Q: What part of the target does this binder cover?

A: The target is an AraC effector-binding domain-containing protein from Flavobacteriaceae, possibly just one domain of it. The binder covers two helical stretches, nearby loops and a few strand residues, a surface mixing aromatic side chains and methionines with polar groups.

Q: Here is the target sequence: MKKTQIDSFNIIGIKARTTNANMQAAKDIPALWGKFMSDDVLSKINHKQNNDVYAIYTNYESDFTEAYDIIIGCKVDQLKDIPEDMIGIQIAKGNYEAFSAEGKLEDNIVYNKWMEIWNNTDLDRKYEADFEVYPADVDQQKETEVKIYISTE

And here is the starting design, a 90-residue helical minibinder: GRLDPDFMKQVRKVAELVRRGRLEEAKHKLEMVAVRMVVHAGASYGEYELALREVLRRVEELDPGFADFVRELIEIARERARTEEEARRR

Predicted complex (target, then binder):
């Protein structure tokens, strides 16, 4: 767990609005990832800084108990030339707690890290934007690092 | 093992919230755990149903209303598990 400040940055990607109620997000989030892969969204995003993939939870109505947006996309230099079926969004400068999930994706490292985060009662979550960063060319069976950033006060 | 130790830790935390009468908090935590199990652990809805049945076993005599809520989630998980199985046969 590491406090950090992140300057504003731009994302182009695909979006869905969802909720945890009635396990709606358990359906919507995998569906959005499926669309990301099947439509080859990664190759279609213009102005990418790199091919790292961001999964962003933002536009919370309140906190995790209400509706929020999920966005899957890439960090970009400009919010320009956005494909018709995608959106552009700026993530504001903010304070974060940074967490590192290390290991192989097949070993549920991201799930385990989220459980640690939710069990951390000292974390003063702001619910502005929370995100996971998946390195380019990540493989389920390779040792990797997924960074998770939790917006804090 | 049937359920991963980290899942069992979450099951126990939900039951503790129910025991303390923090029912809305327990509900929201259970729903959030469900989402992450499916999204990040690749758990099938059948595996999530097993987790829900462990919650039900622990809360059934503590709070009947919360037990009914868990039963509703079990039905959703069972229906989606059936859909997953049908999709695999294609």
């Amino acid at each position: 767990m590491k406090k950090t400040q992140i300057d504003s940055f731009n994302i182009i990607g695909i979006k869905a609005r969802t909720t945890n109620a009635n396990m709606q997000a358990a359906k919507d989030i995998p569906a959005l990832w499926g669309k990301f892969m099947s439509d080859d969204v990664l190759s279609k995003i213009n102005h990418k800084q790199n091919n790292d993939v961001y999964a962003i939870y933002t536009n919370y109505e309140s906190d995790f108990t209400e509706a929020y947006d999920i966005i899957i996309g890439c960090k970009v230099d400009q919010l320009k030339d956005i494909p018709e079926d995608m959106i552009g969004i700026q993530i504001a400068k903010g304070n974060y707690e940074a967490f590192s999930a290390e290991g192989k994706l097949e070993d549920n490292i991201v799930y385990n890290k989220w459980m640690e985060i939710w069990n951390n009662t000292d974390l003063d979550r702001k619910y502005e934007a929370d995100f996971e960063v998946y390195p380019a060319d990540v493989d389920q069976q390779k040792e990797t690092e997924v960074k998770i950033y939790i917006s804090t006060e | 093992g049937r359920l991963d130790p980290d899942f069992m830790k979450q099951v126990r935390k939900v039951a503790e919230l129910v025991r303390r009468g923090r029912l809305e908090e327990a509900k929201h935590k259970l729903e959030m755990v469900a989402v992450r199990m499916v999204v990040h652990a690749g758990a099938s809805y059948g595996e999530y149903e097993l987790a829900l049945r462990e919650v039900l076993r622990r809360v059934e005599e503590l709070d009947p209303g919360f037990a009914d809520f868990v039963r509703e989630l079990i039905e959703i998980a069972r229906e989606r598990a059936r859909t997953e199985e049908e999709a695999r046969r294609r």

What are the comparisons based on?

A: Every structure and every verdict on binding comes from computation, with nothing measured. Each trial makes one mutation in the best binder so far, called the reference.

Q: Is predicted binding better after Met37→Tyr, in the binder's second helix, or not?

A: Not better; it is about the same. Methionine only grazes the target's Tyr111, whereas tyrosine packs against it. Binder Asp6 also reaches target Met115, and binder Gln10 hydrogen-bonds to target Asn119, but these additions bring no clear benefit. The starting design remains the reference.

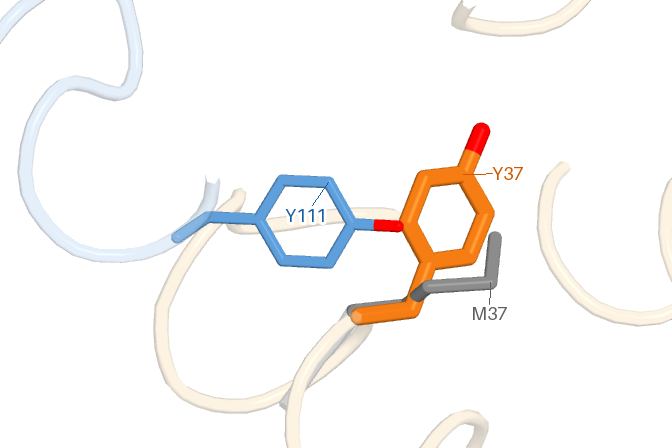
Met37→Tyr beside target Tyr111, with the old side chain gray, the new one orange and target residues blue. Dashes in these pictures mark polar contacts in a single prediction; the text follows the consensus of the predictions, so the two can differ.

Q: Is Glu31→Gly, in the same helix, likely to harm binding?

A: Yes, the predicted harm is large. Glutamate rests against the target's Asn20, and with glycine the binder cannot be placed reliably. Glycine removes that side chain and tends to destabilize helices, so either effect could be responsible.

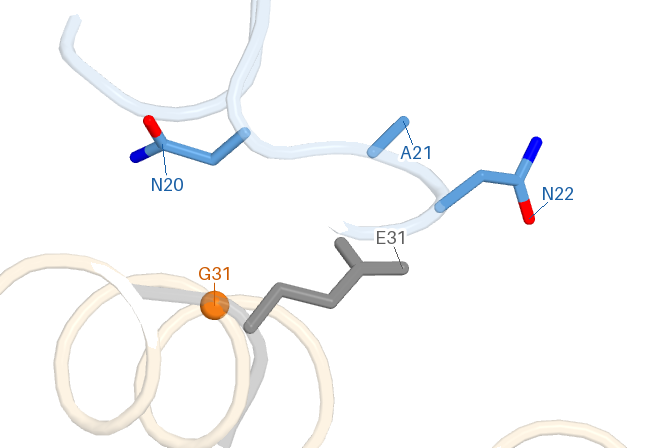
Glu31→Gly, overlaid on the reference pose, with target Asn20, Ala21 and Asn22.

Q: Is Met32→Arg, one position along, bad news for binding?

A: Yes, very bad news in the prediction. Methionine lies against the target's Phe64 and Trp118, while the arginine variant has no dependable pose. Burying a charge against this hydrophobic patch is probably costly.

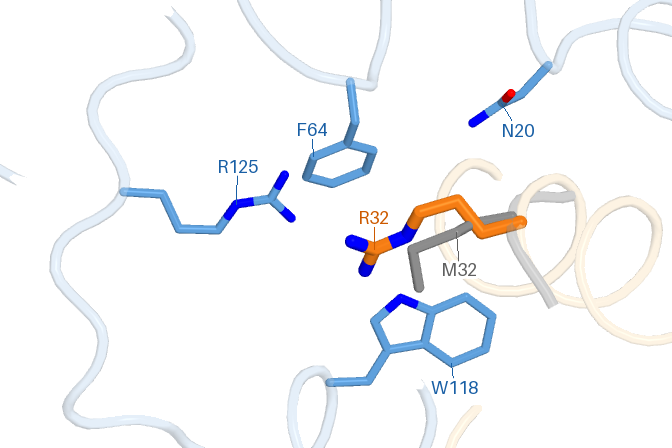
Met32→Arg with target Asn20, Phe64, Trp118 and Arg125.

Q: Following His40→Leu, late in the second helix, how does the binder compare with the reference?

A: It is predicted to bind far worse. Histidine touches the target's Val110 and Tyr111 and hydrogen-bonds to its Glu132. Leucine cannot make that bond and may leave the carboxylate without a partner, though the variant's placement is too uncertain to confirm this.

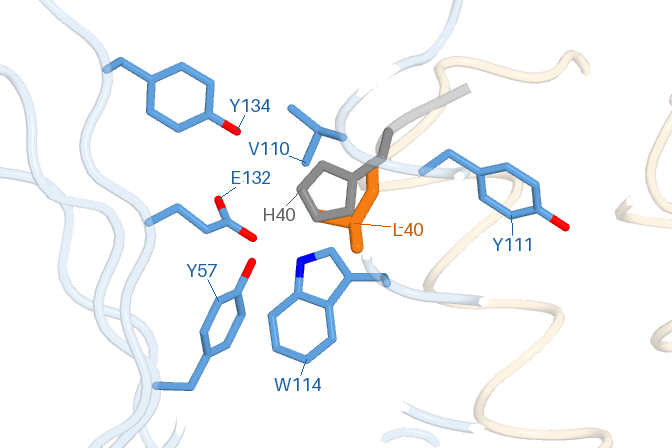
His40→Leu, overlaid on the reference pose, with target Tyr57, Val110, Tyr111, Trp114, Glu132 and Tyr134.

Q: True or false: with Tyr48→Arg, in the third helix, the binder no longer binds as well as the reference.

A: True; it is expected to bind much less well. Tyrosine covers the target's Met23, and with arginine no trustworthy arrangement emerges. A charged group is presumably a poor partner for that nonpolar side chain.

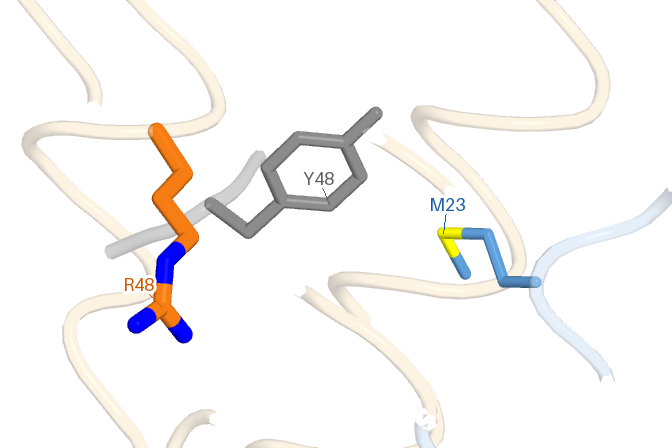
Tyr48→Arg, overlaid on the reference pose, with target Met23.

Q: Does Arg36→His, in the second helix, improve complementarity at the interface?

A: Yes, predicted binding improves greatly. Arginine hydrogen-bonds to the target's Tyr57 and sits among its Tyr111, Trp114, Met115 and Trp118. Histidine gives up Tyr57, keeps the packing against Tyr111, Trp114 and Met115, and hydrogen-bonds to Trp118. A compact, mostly neutral ring probably suits this aromatic pocket better than a long, charged chain.

Elsewhere, binder Glu31 gains a hydrogen bond to the backbone of target Asn22, binder Leu73 meets that same residue, and binder His40 packs against target Glu132. Binder Lys13 loses its packing with target Asn119. This variant becomes the reference.

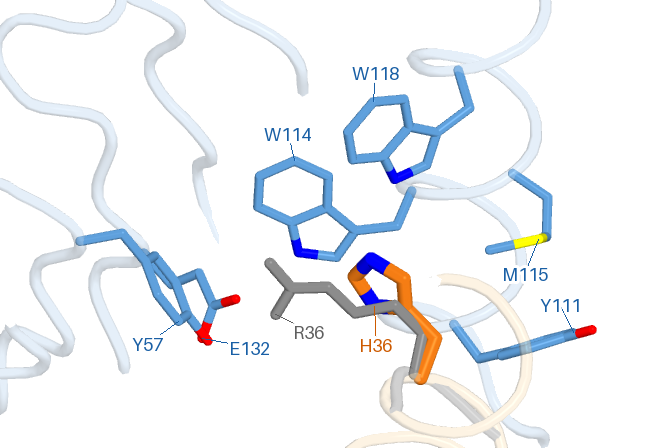
Arg36→His with target Tyr57, Tyr111, Trp114, Met115, Trp118 and Glu132.

Q: Is binding better after Arg80→Trp, in the fourth helix, or not?

A: Not better; the prediction hardly moves. Arginine hydrogen-bonds to the target backbone at Asn22 and Met23, whereas tryptophan leans on the target's Met23 and Lys27. The packing may roughly repay the lost bonds. Arginine stays.

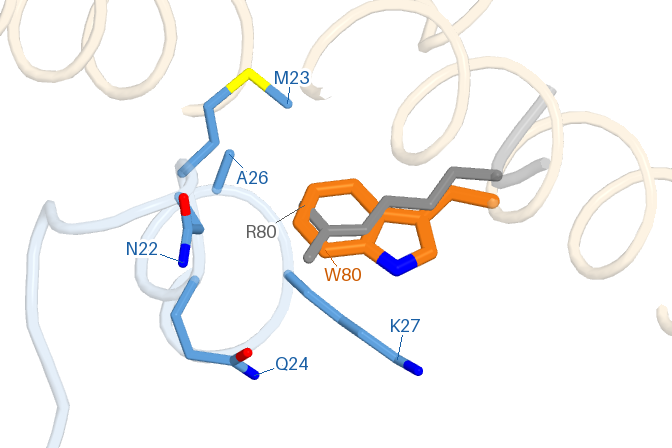
Arg80→Trp with target Asn22, Met23, Gln24, Ala26 and Lys27.

Q: Is Met37→Trp, back in the second helix, likely to be harmful?

A: Yes, predicted binding is worse, so methionine stays. Both side chains contact the target's Tyr111, and binder Lys9 and Gln10 even gain contacts with target Asn119. The contacts do not explain the decline. Tyrosine is tolerated here in the starting design, so perhaps the larger indole is harder to accommodate.

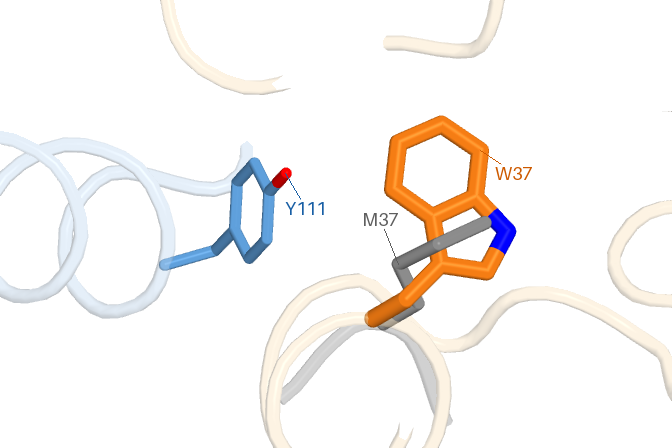
Met37→Trp with target Tyr111.

Q: Following Tyr48→Leu, in the third helix, how does the binder compare with the reference?

A: It is predicted to bind better. Leucine keeps tyrosine's contact with the target's Met23, and binder Val35 and Leu52 now reach that methionine too. A smaller hydrophobic residue seems to let its neighbors close around Met23, and a nonpolar cluster would also account for arginine faring poorly here. The reference now carries both His36 and Leu48.

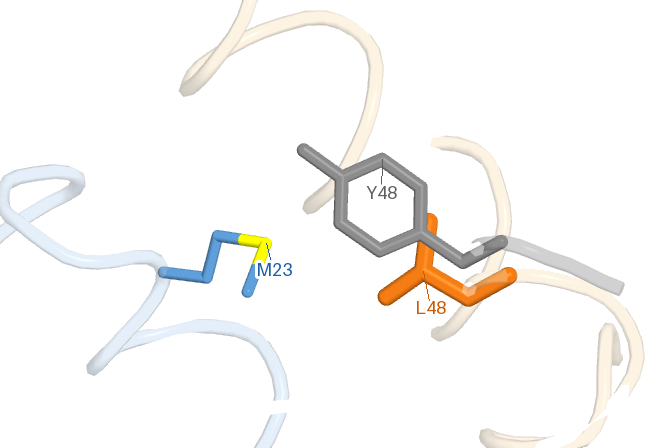
Tyr48→Leu with target Met23.

Q: True or false: with Asp6→Glu, in the first helix, the binder falls behind the reference.

A: False; modelled binding is about as good. Aspartate merely brushes the target's Tyr111 and Asn112, while the longer glutamate reaches its Met115 and hydrogen-bonds to its Asn119. Binder Gln10 also bonds to Asn119, and binder Arg80 to the backbone of target Asn22. Such bonds may gain little because they replace bonds to water. The mutation is not kept.

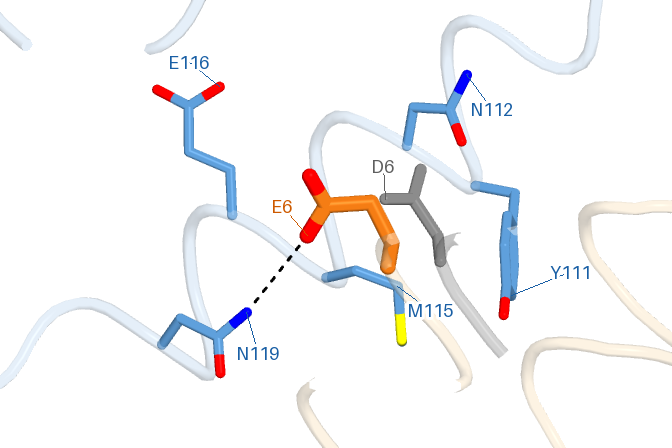
Asp6→Glu with target Tyr111, Asn112, Met115, Glu116 and Asn119.

Q: Does Arg80→Trp improve complementarity now that the binder has Leu48?

A: No, computed binding is essentially unchanged. Arginine's hydrogen bond to the backbone of target Met23 gives way to packing against the target's Met23, Ala26 and Lys27. The exchange looks even in both backgrounds, and arginine again stays.

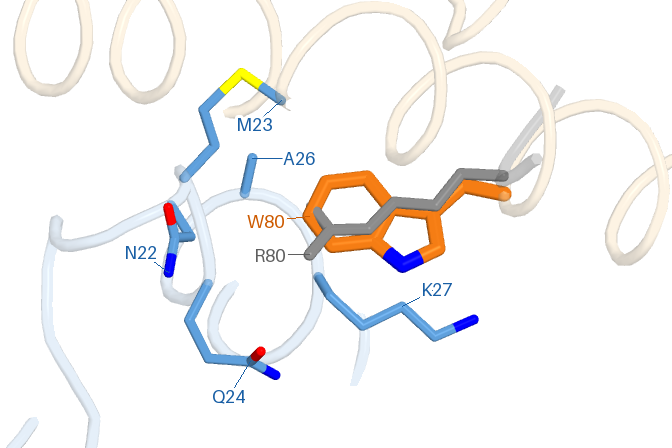
Arg80→Trp with target Asn22, Met23, Gln24, Ala26 and Lys27.

Q: Is Asp4→Lys, in the loop before the first helix, likely to harm binding?

A: No, it is predicted to be neutral. Aspartate has only a glancing contact with target Tyr111, and lysine an equally faint one with target Asn108. The position is probably too peripheral for a charge reversal to matter, and the reference stands.

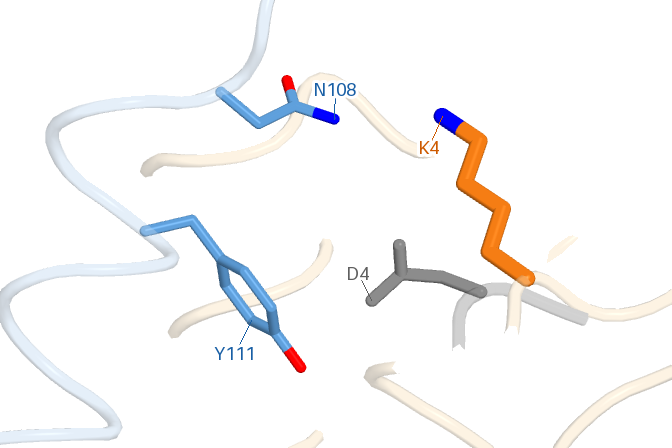
Asp4→Lys with target Asn108 and Tyr111.

Q: Is Ala41→Tyr, at the end of the second helix, bad news for binding?

A: Neither good nor bad, by the prediction. Alanine already meets the target's Tyr111, and tyrosine adds its Asn108. Binder Gln10 and Arg80 gain hydrogen bonds to target Asn119 and the Asn22 backbone, respectively. There appears to be room for a ring but little reward, so alanine remains.

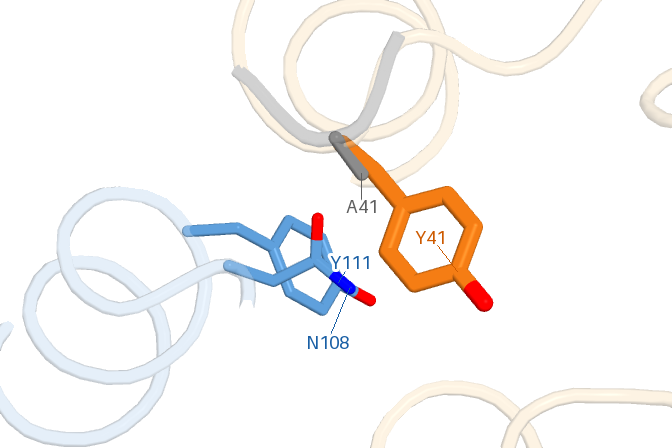
Ala41→Tyr with target Asn108 and Tyr111.

Q: Following Tyr45→Gln, in the third helix, how does the binder compare with the reference?

A: It is expected to bind comparably. Tyrosine hydrogen-bonds to the backbone of target Ala26, which glutamine scarcely reaches. Either that bond contributes little, or a new one between binder Gln10 and target Asn119 offsets its loss. The reference keeps tyrosine.

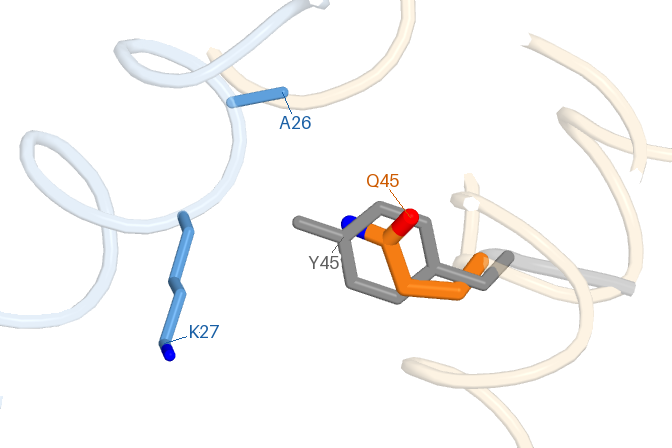
Tyr45→Gln with target Ala26 and Lys27.

Q: True or false: with Met32→Leu, in the second helix, the binder no longer matches the reference.

A: False; it is predicted to bind about as well. Leucine fits against the target's Phe64 and Trp118, as methionine does. Together with the arginine trial, this suggests that hydrophobic character matters more here than exact shape. Methionine is retained.

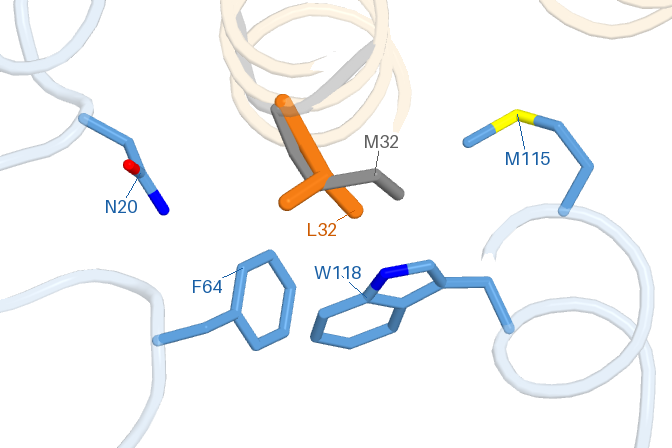
Met32→Leu with target Asn20, Phe64, Met115 and Trp118.

Q: Does Lys13→Arg, in the first helix, improve complementarity?

A: No, modelled binding stays level. Both residues hydrogen-bond to the target's Asn119. Arginine adds some packing there, and binder Arg80 gains a bond to the backbone of target Asn22. The two positive side chains seem to do the same job, and lysine stays.

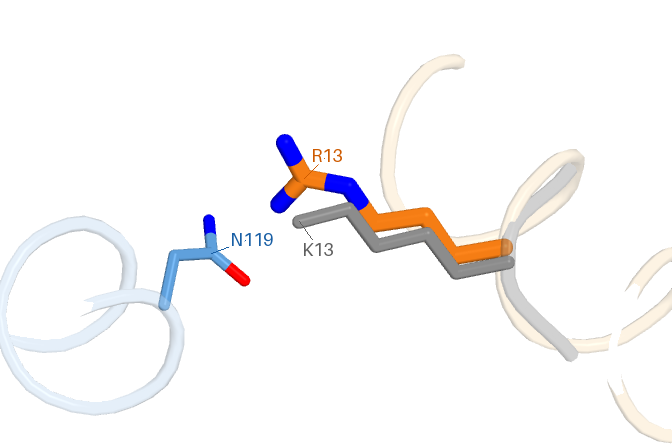
Lys13→Arg with target Asn119.

Q: Is binding better after Gln10→Met, in the same helix, or not?

A: Not better; the prediction is much the same. Glutamine lies against target Met115, while methionine shifts to target Trp118 and Asn119. Binder Lys9, His36 and Arg80 gain contacts, but binder Leu52 loses target Met23 and binder Leu73 loses target Asn22. The gains and losses may cancel, and the mutation is not carried forward.

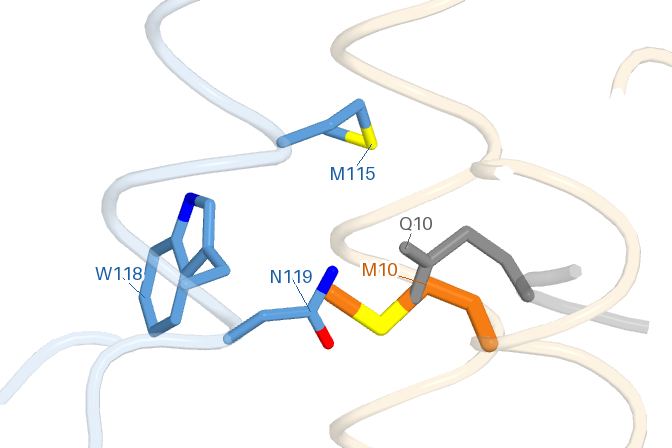
Gln10→Met with target Met115, Trp118 and Asn119.

Q: Is Asp6→Ile, also in the first helix, likely to be harmful?

A: No, its predicted effect is neutral. Isoleucine settles against the target's Tyr111, Asn112 and Met115, where aspartate only skims the first two. Binder Gln10 and Arg80 gain the same hydrogen bonds as in the glutamate trial. Neither replacement helps, which suggests this position contributes little, and aspartate remains.

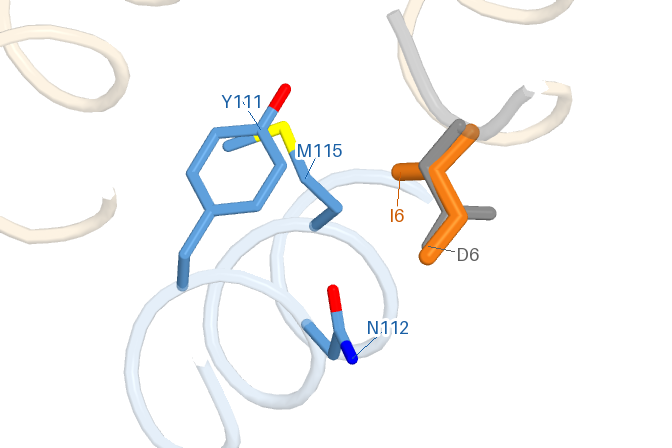
Asp6→Ile with target Tyr111, Asn112 and Met115.

Q: Which design ranks best overall?

A: The one carrying Arg36→His and Tyr48→Leu. Its interface is confidently modelled, and it is predicted to bind far better than the starting design.

Its sequence is: GRLDPDFMKQVRKVAELVRRGRLEEAKHKLEMVAVHMVVHAGASYGELELALREVLRRVEELDPGFADFVRELIEIARERARTEEEARRR

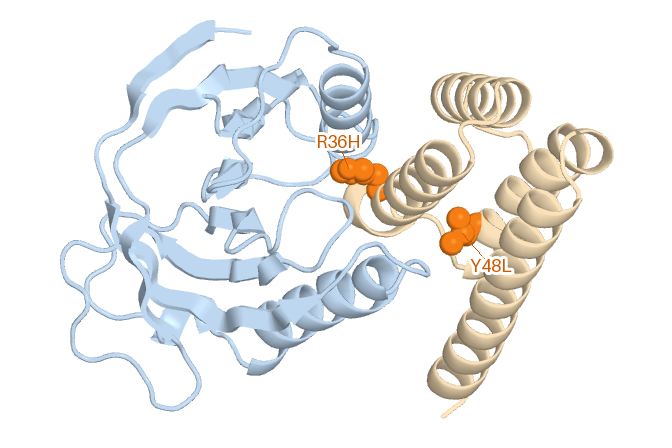
The whole final complex, with the target pale blue, the binder pale orange, and the side chains from Arg36→His and Tyr48→Leu as orange spheres.

Q: What does this target want from a binder?

A: The predictions favor an interface carried by the binder's second helix. At position 36 they prefer compact histidine to arginine, packed among the target's Tyr111, Trp114 and Met115 and bonded to its Trp118. They favor histidine at 40 too, where in the final design it hydrogen-bonds to target Tyr57 and Glu132. Position 32 suits methionine or leucine against target Phe64 and Trp118, and position 31 suits glutamate against the target loop from Asn20 to Asn22.

They also favor a hydrophobic enclosure for the target's Met23, with leucine at binder position 48 joined by Ala34, Val35, Leu52, Leu73 and Ile76.

They argue against arginine at binder positions 32 and 48, glycine at 31, leucine at 40 and, less severely, tryptophan at 37. The mutations tried at 4, 6, 10, 13, 41, 45 and 80 make little difference, even when they add contacts. Predicted binding responds most to matching side-chain size and polarity to the target's aromatic pocket and its Met23 loop.